Point mutations in a minibinder against an armadillo-type fold

The target was an armadillo-type fold protein from the Terrabacteria group.

Target sequence: MLMRYYLDENFQMEYPEKVMQICSEEYYVNMMRAWYFATALAKQYENILPFIEDKKLDVWTHNKTIQKAIESYRITPEQKMYLRTLKIK

Starting binder sequence: QSEEERELLKEVLEILEKELGDEDFVRMFVSNVARESGEEFSEEDFEITEADREAADRFLEKIRRAIDR

The two are predicted to dock like this:
Amino acid sequence: MLMRYYLDENFQMEYPEKVMQICSEEYYVNMMRAWYFATALAKQYENILPFIEDKKLDVWTHNKTIQKAIESYRITPEQKMYLRTLKIK
Amino acid sequence: QSEEERELLKEVLEILEKELGDEDFVRMFVSNVARESGEEFSEEDFEITEADREAADRFLEKIRRAIDR
């Protein structure tokens, strides 16, 4: 089986769940997780939004994901406003 | 990290590496760097350069090294 996982037409919910469960103290790993989730959110908003709403990620990765996502052209102004309300202070 | 987690992280990194051609993906990287460094950032005139893509690629390599630790 090819191990090509795309965030577009080949999207699978199994993969985000696995990335969410990774526990790391490494800055670069958590930045990658945030970048992954922000990209996934931009491309699969409805499928990924529950991960953000349910606060499944650690605080740093959660907030970084939102920060990256709101820079996306794919995220609408309304979605950006909502995502900003989900940041953890 | 377990060997299974390390392999998962490598697969995720491959996904992100394929996104380097996507302006939106690189934009997330560049705007975040500017925000963290305190540099001026104009969203209205923002265009992704080849240097920006190269910087994003170099950051992905740093991630790869962290995974391999």
């Amino acid at each position: 089986m090819l191990m090509r996982y795309y965030l577009d037409e080949n999207f699978q919910m199994e993969y985000p769940e696995k990335v969410m469960q990774i526990c790391s103290e490494e800055y670069y790993v958590n930045m990658m997780r945030a970048w992954y989730f922000a990209t996934a959110l931009a491309k699969q908003y409805e499928n990924i939004l529950p991960f953000i709403e349910d606060k499944k990620l650690d605080v740093w990765t959660h907030n970084k994901t939102i920060q990256k996502a709101i820079e996306s052209y794919r995220i609408t102004p309304e979605q950006k406003m909502y995502l900003r309300t989900l940041k953890i202070k | 990290q377990s060997e299974e987690e390390r392999e998962l992280l490598k697969e995720v990194l491959e996904i992100l590496e394929k996104e380097l051609g996507d302006e939106d993906f690189v934009r997330m990287f560049v705007s975040n760097v500017a925000r963290e460094s305190g540099e001026e950032f104009s969203e209205e005139d923002f265009e992704i350069t080849e240097a920006d893509r190269e910087a994003a690629d170099r950051f992905l390599e740093k991630i790869r090294r962290a995974i391999d630790r």

All structures and effects on binding described here came from computational predictions, not measurements.

The first variant, A56R, put arginine in the binder's third helix, where Ala56 had grazed the target's Trp35. Predicted affinity decreased. Arg56 found no lasting partner, and binder Asp22 lost its salt bridges to target Lys43 and Arg74. A long, charged side chain probably fitted poorly so near the tryptophan and shifted the binder.

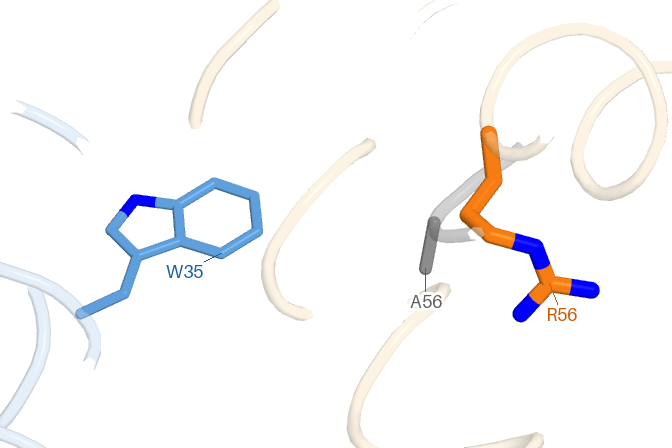
A56R beside target Trp35, with the old side chain in gray, the new one in orange and target residues in blue. These views use one predicted model apiece and draw its polar contacts as dashes; the text counts only contacts that most of the models share.

E11K reversed the charge of Glu11 in the binder's first helix, which had hydrogen-bonded to target Tyr15. This variant ranked lower than the starting design. Lys11 made no stable contact with the target, and binder Leu8 also lost its packing against Tyr15. Lysine cannot accept a hydrogen bond from the tyrosine hydroxyl as glutamate can, and it apparently offered nothing in exchange.

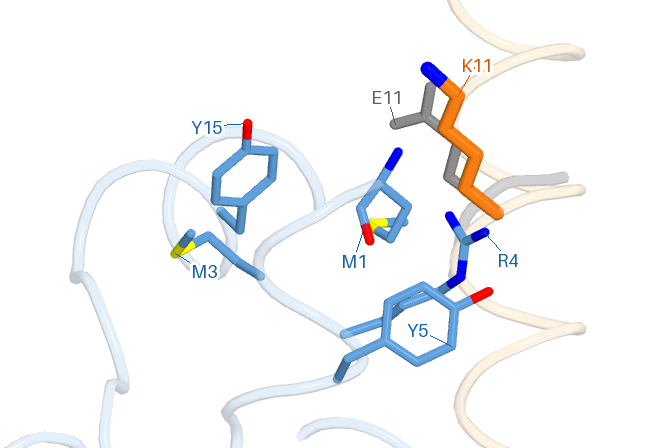
E11K with target Tyr15, Tyr5 and Arg4.

D22E lengthened the binder's loop residue Asp22, the partner of target Lys43 and Arg74, by one methylene group. The result was a decrease in predicted affinity. Glu22 kept neither salt bridge, and binder Leu16 came away from target Met32 and Tyr36. Since the charge was unchanged, the site seemed to depend on the shorter reach of aspartate.

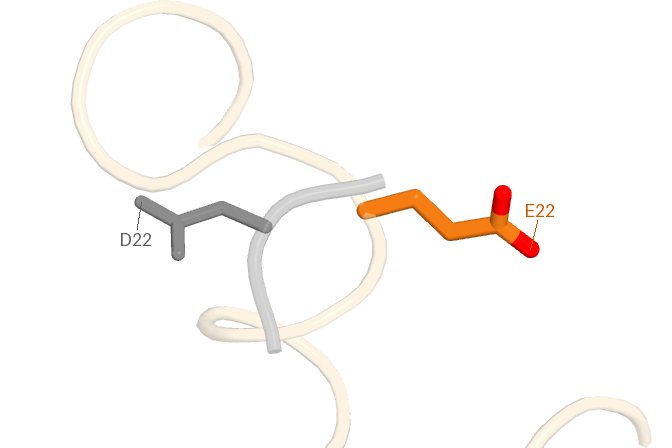
D22E with the old binder overlaid on the new pose and no target residue near enough to draw.

A56T replaced binder Ala56, at the edge of target Trp35, with threonine. Predicted affinity fell sharply. Thr56 did not engage the target, while binder Leu8 and Glu11 lost target Tyr15 and binder Asp22 lost target Lys43. With both arginine and threonine disfavored, the likely explanation was that this position had little room for anything beyond alanine. Threonine's branch at the beta carbon also suits helices poorly.

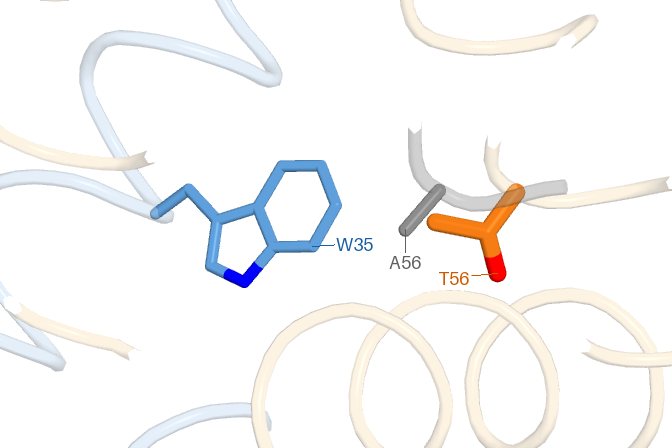
A56T next to target Trp35.

At the binder's C-terminus, R69Y exchanged an arginine that formed a salt bridge with target Glu26 for tyrosine. The variant ranked lower. Tyr69 held no steady contact, and binder Ala66 lost its packing on target Glu26 and Tyr28. The charge pair may have helped hold the end of the third helix against the target in this design.

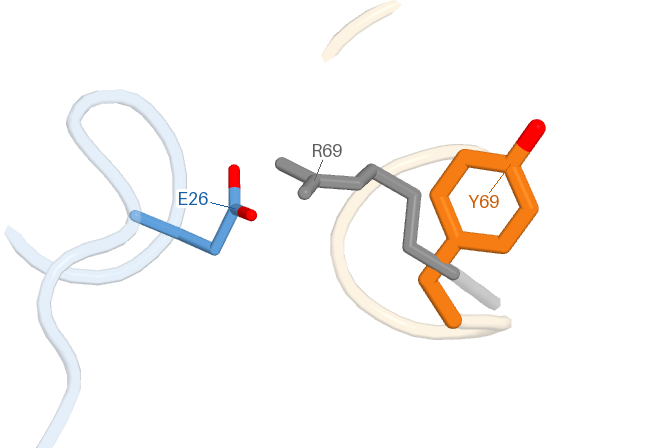
R69Y and target Glu26.

F41Y added a hydroxyl group to binder Phe41, a loop residue that only brushed target Glu71. Predicted affinity increased, and this became the best design so far. Tyr41 was still marginal to the interface, so its own contacts did not explain the gain. Elsewhere, binder Glu19 packed against target Thr39, binder Asp24 hydrogen-bonded to the backbone of target Arg74, and the backbone of binder Met28 bonded to target Lys68. The effect may have come through a small adjustment of the pose. All later variants carried F41Y.

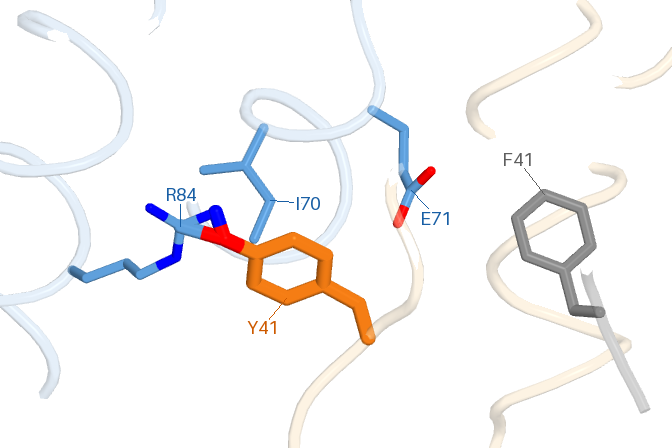
F41Y near target Ile70, Glu71 and Arg84, with the old binder overlaid on the new pose.

R35D reversed a charge in the binder's second helix. Arg35 had paired with target Glu71 at the start but had no steady target contact in the F41Y design. Against that design, the variant ranked lower. Asp35 formed a salt bridge with target Lys64, but the recently gained contacts of binder Glu19 and Asp24 disappeared, as did the bridge from binder Asp22 to target Lys43. The new pair apparently did not repay these losses.

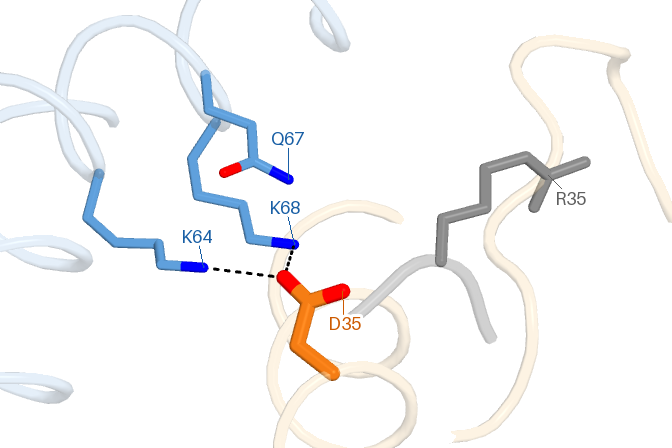
R35D with target Lys64, Gln67 and Lys68, the old binder superimposed on the new pose.

I63F placed an aromatic ring in the binder's third helix, where Ile63 had rested against target Tyr28 and Met32. A large decrease in predicted affinity followed. Phe63 kept both neighbors and also reached target Met31 and Trp35, yet binder Leu16 lost target Tyr36 and binder Asp22 lost target Lys43. The bulkier ring probably acted as a wedge, touching more residues locally while disturbing the overall fit.

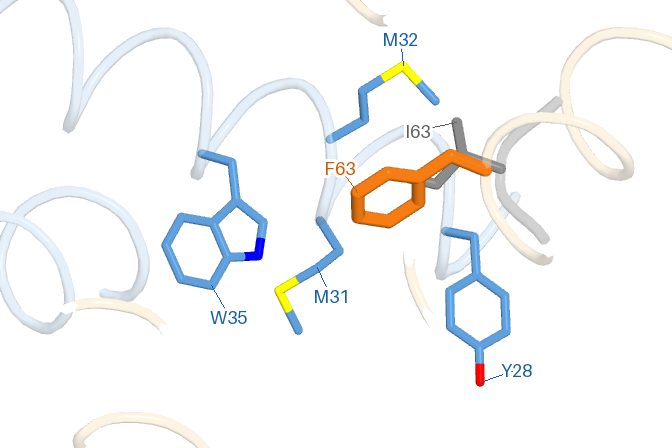
I63F among target Tyr28, Met31, Met32 and Trp35.

F29V shrank Phe29 in the binder's second helix, which lay against target Trp35. Predicted affinity decreased. Val29 still touched the tryptophan, but binder Phe25 lost both its backbone hydrogen bond to Trp35 and its packing on target Thr39. Valine likely filled the space less completely than the flat phenyl ring.

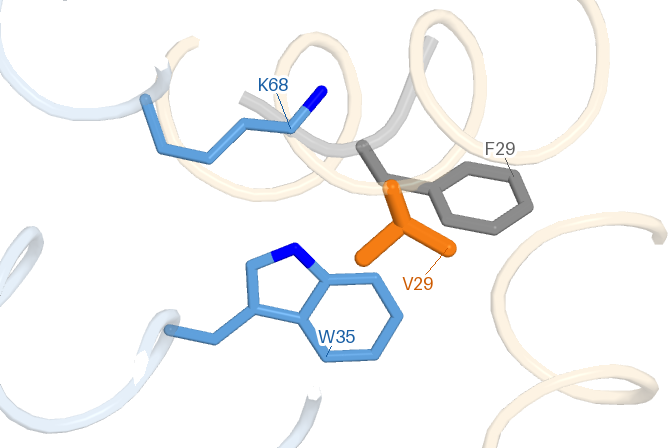
F29V with target Trp35 and Lys68.

F29Y instead kept that ring against target Trp35 and added a hydroxyl. This variant ranked far lower than the best design so far. Tyr29 stayed on Trp35, but the backbone hydrogen bond from binder Phe25 was again lost. A hydroxyl is costly to bury without a partner, so the two mutations together suggested that the site needed both the size and the nonpolar character of phenylalanine.

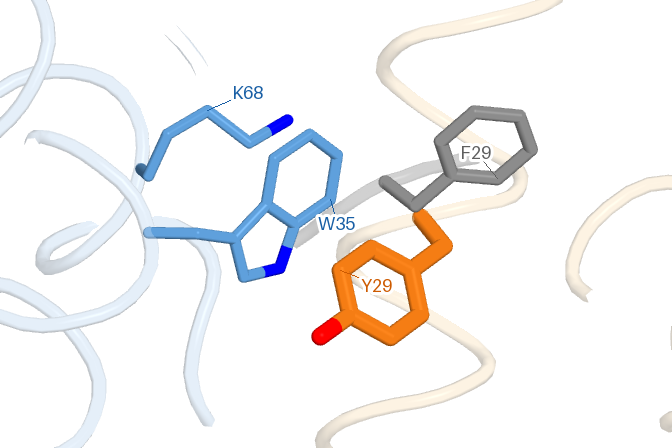
F29Y with target Trp35 and Lys68.

E5F introduced phenylalanine near the start of the binder's first helix, where Glu5 had made only glancing contact with target Ile22 and Cys23. Predicted affinity went down. Phe5 did pack against Ile22, but binder Leu13 and Ile67 left target Met32, and binder Ile15 left target Tyr5. The added contact at the rim seemed to come at the expense of packing elsewhere.

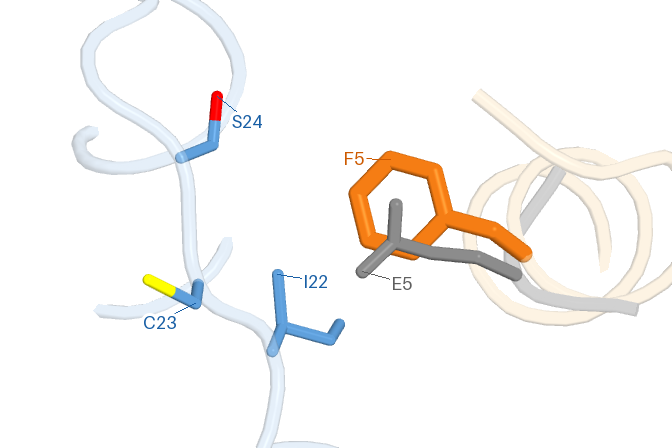
E5F beside target Ile22, Cys23 and Ser24.

E11I replaced binder Glu11, the hydrogen-bond partner of target Tyr15, with isoleucine. The variant ranked higher and became the best design so far, so E11I was carried forward with F41Y. Ile11 packed against Tyr15. Binder Leu16 moved from target Tyr36 to Trp35, and binder Asp24 traded its hydrogen bond to the backbone of target Arg74 for packing on that residue. A compact hydrophobic side chain probably suited the tyrosine ring better than either glutamate or lysine. The backbone hydrogen bond of binder Phe25 vanished here too, so its loss alone was unlikely to explain the results at position 29.

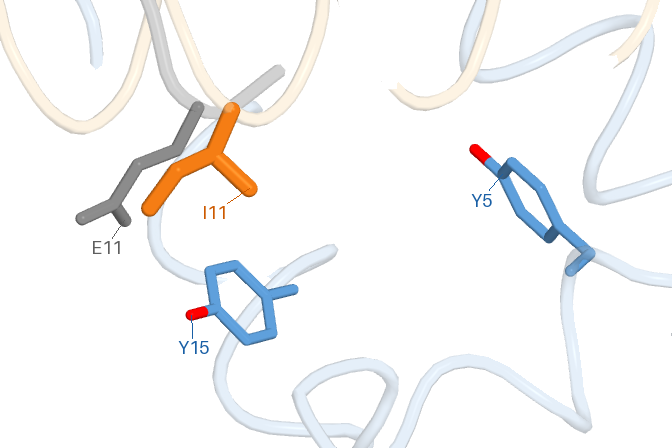
E11I with target Tyr5 and Tyr15.

R35D was then made in this new background, where binder Arg35 packed against target Glu71 and formed a salt bridge with it. Predicted affinity dropped steeply. Asp35 paired with target Lys64 and touched Gln67, but neighboring binder Glu36 lost its bridges to target Lys64 and Lys68. The aspartate may have competed with Glu36, and this time it also displaced an engaged arginine, which could explain the larger penalty.

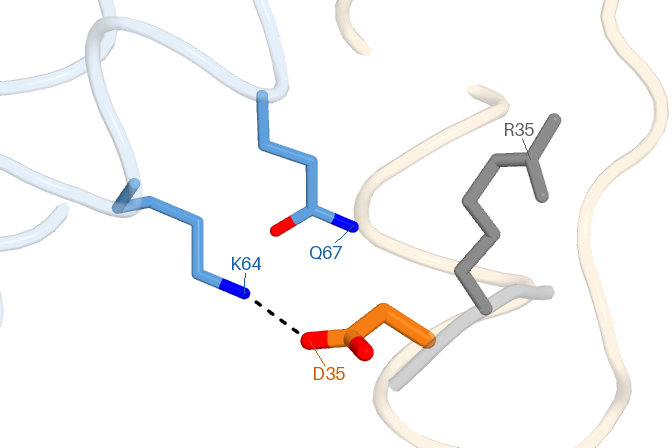
R35D near target Lys64 and Gln67, with the old binder overlaid on the new pose.

N32E put a negative charge in the binder's second helix, where Asn32 had touched target Trp35 and hydrogen-bonded to Lys68. It ranked much lower. Glu32 formed salt bridges with target Lys64 and Lys68 and touched Met31 instead of Trp35, while binder Met28 and Ser31 stopped packing on target Glu71. As with R35D, an extra acid facing these lysines may have drawn the helix out of a better position.

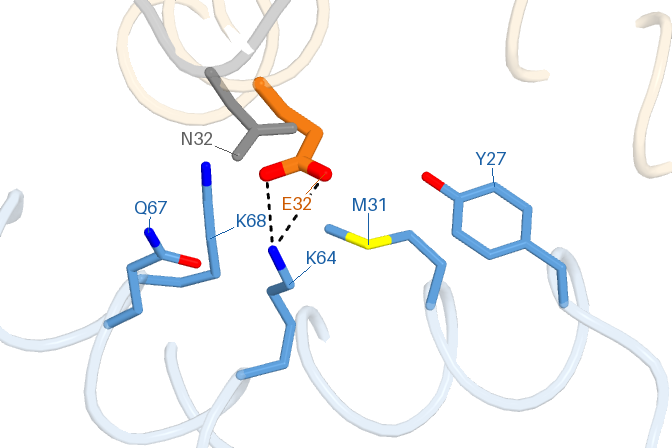
N32E with target Met31, Lys64 and Lys68, the old binder superimposed on the new pose.

L13A trimmed Leu13 in the binder's first helix, which had sat against target Met32. The decrease in predicted affinity was large. Ala13 scarcely reached the methionine, and the missing carbons probably left a gap in the hydrophobic center of the interface.

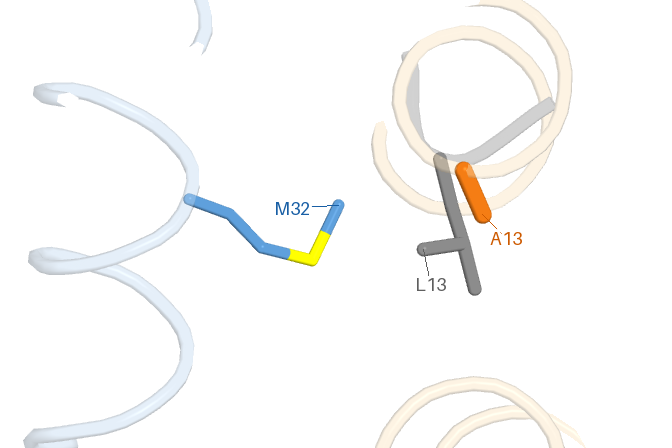
L13A and target Met32.

K62L substituted leucine for Lys62, which leaned on target Tyr28 from the binder's third helix. Predicted affinity was essentially unchanged, and the mutation was not kept. Leu62 made the same contact, suggesting that lysine's hydrocarbon stem already supplied the packing that the ring needed.

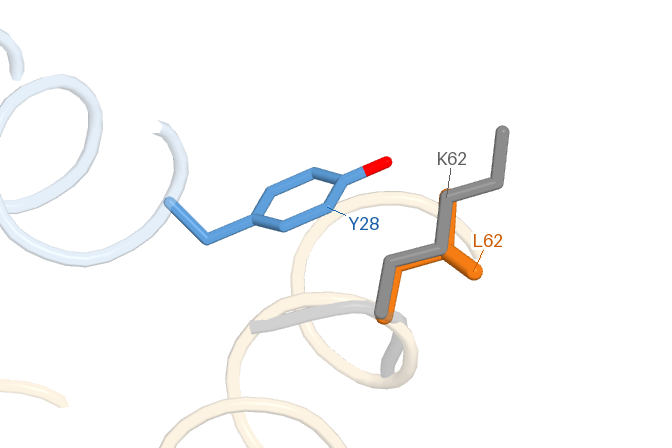
K62L and target Tyr28.

The best design overall carried E11I and F41Y. It ranked far higher than the starting design, and its interface was predicted with confidence.

Final binder sequence: QSEEERELLKIVLEILEKELGDEDFVRMFVSNVARESGEEYSEEDFEITEADREAADRFLEKIRRAIDR

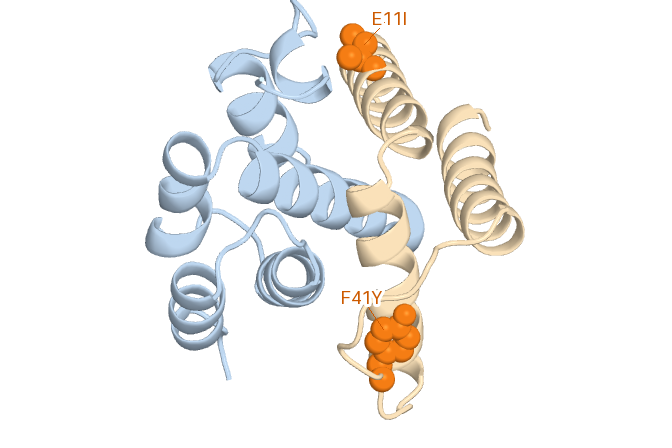
The final complex, with the target in pale blue, the binder in pale orange and the side chains changed by E11I and F41Y as orange spheres.

Against this target, the predictions favored closely fitted nonpolar side chains around target Met32 and Trp35. Binder Leu9, Leu13, Val12 and Ile63 covered the methionine, while binder Leu16, Phe25, Met28, Phe29 and Phe59 surrounded the tryptophan. Where tested, size mattered: the preferred binder residues were leucine at 13, phenylalanine at 29, alanine at 56 and isoleucine at 63. Position 11 did best with a hydrophobic side chain against target Tyr15, position 41 favored tyrosine for reasons the contacts left unclear, and position 62 accepted lysine or leucine.

Around this core, the predictions favored keeping the binder's polar residues in place: Asp22 facing target Lys43 and Arg74, neutral Asn32 facing target Lys68, Arg35 facing target Glu71, and arginine at the C-terminus. They disfavored shrinking or enlarging core residues, adding a hydroxyl beside target Trp35, placing phenylalanine at binder position 5, and aiming further acids at target Lys64 and Lys68, which binder Glu36 already engaged.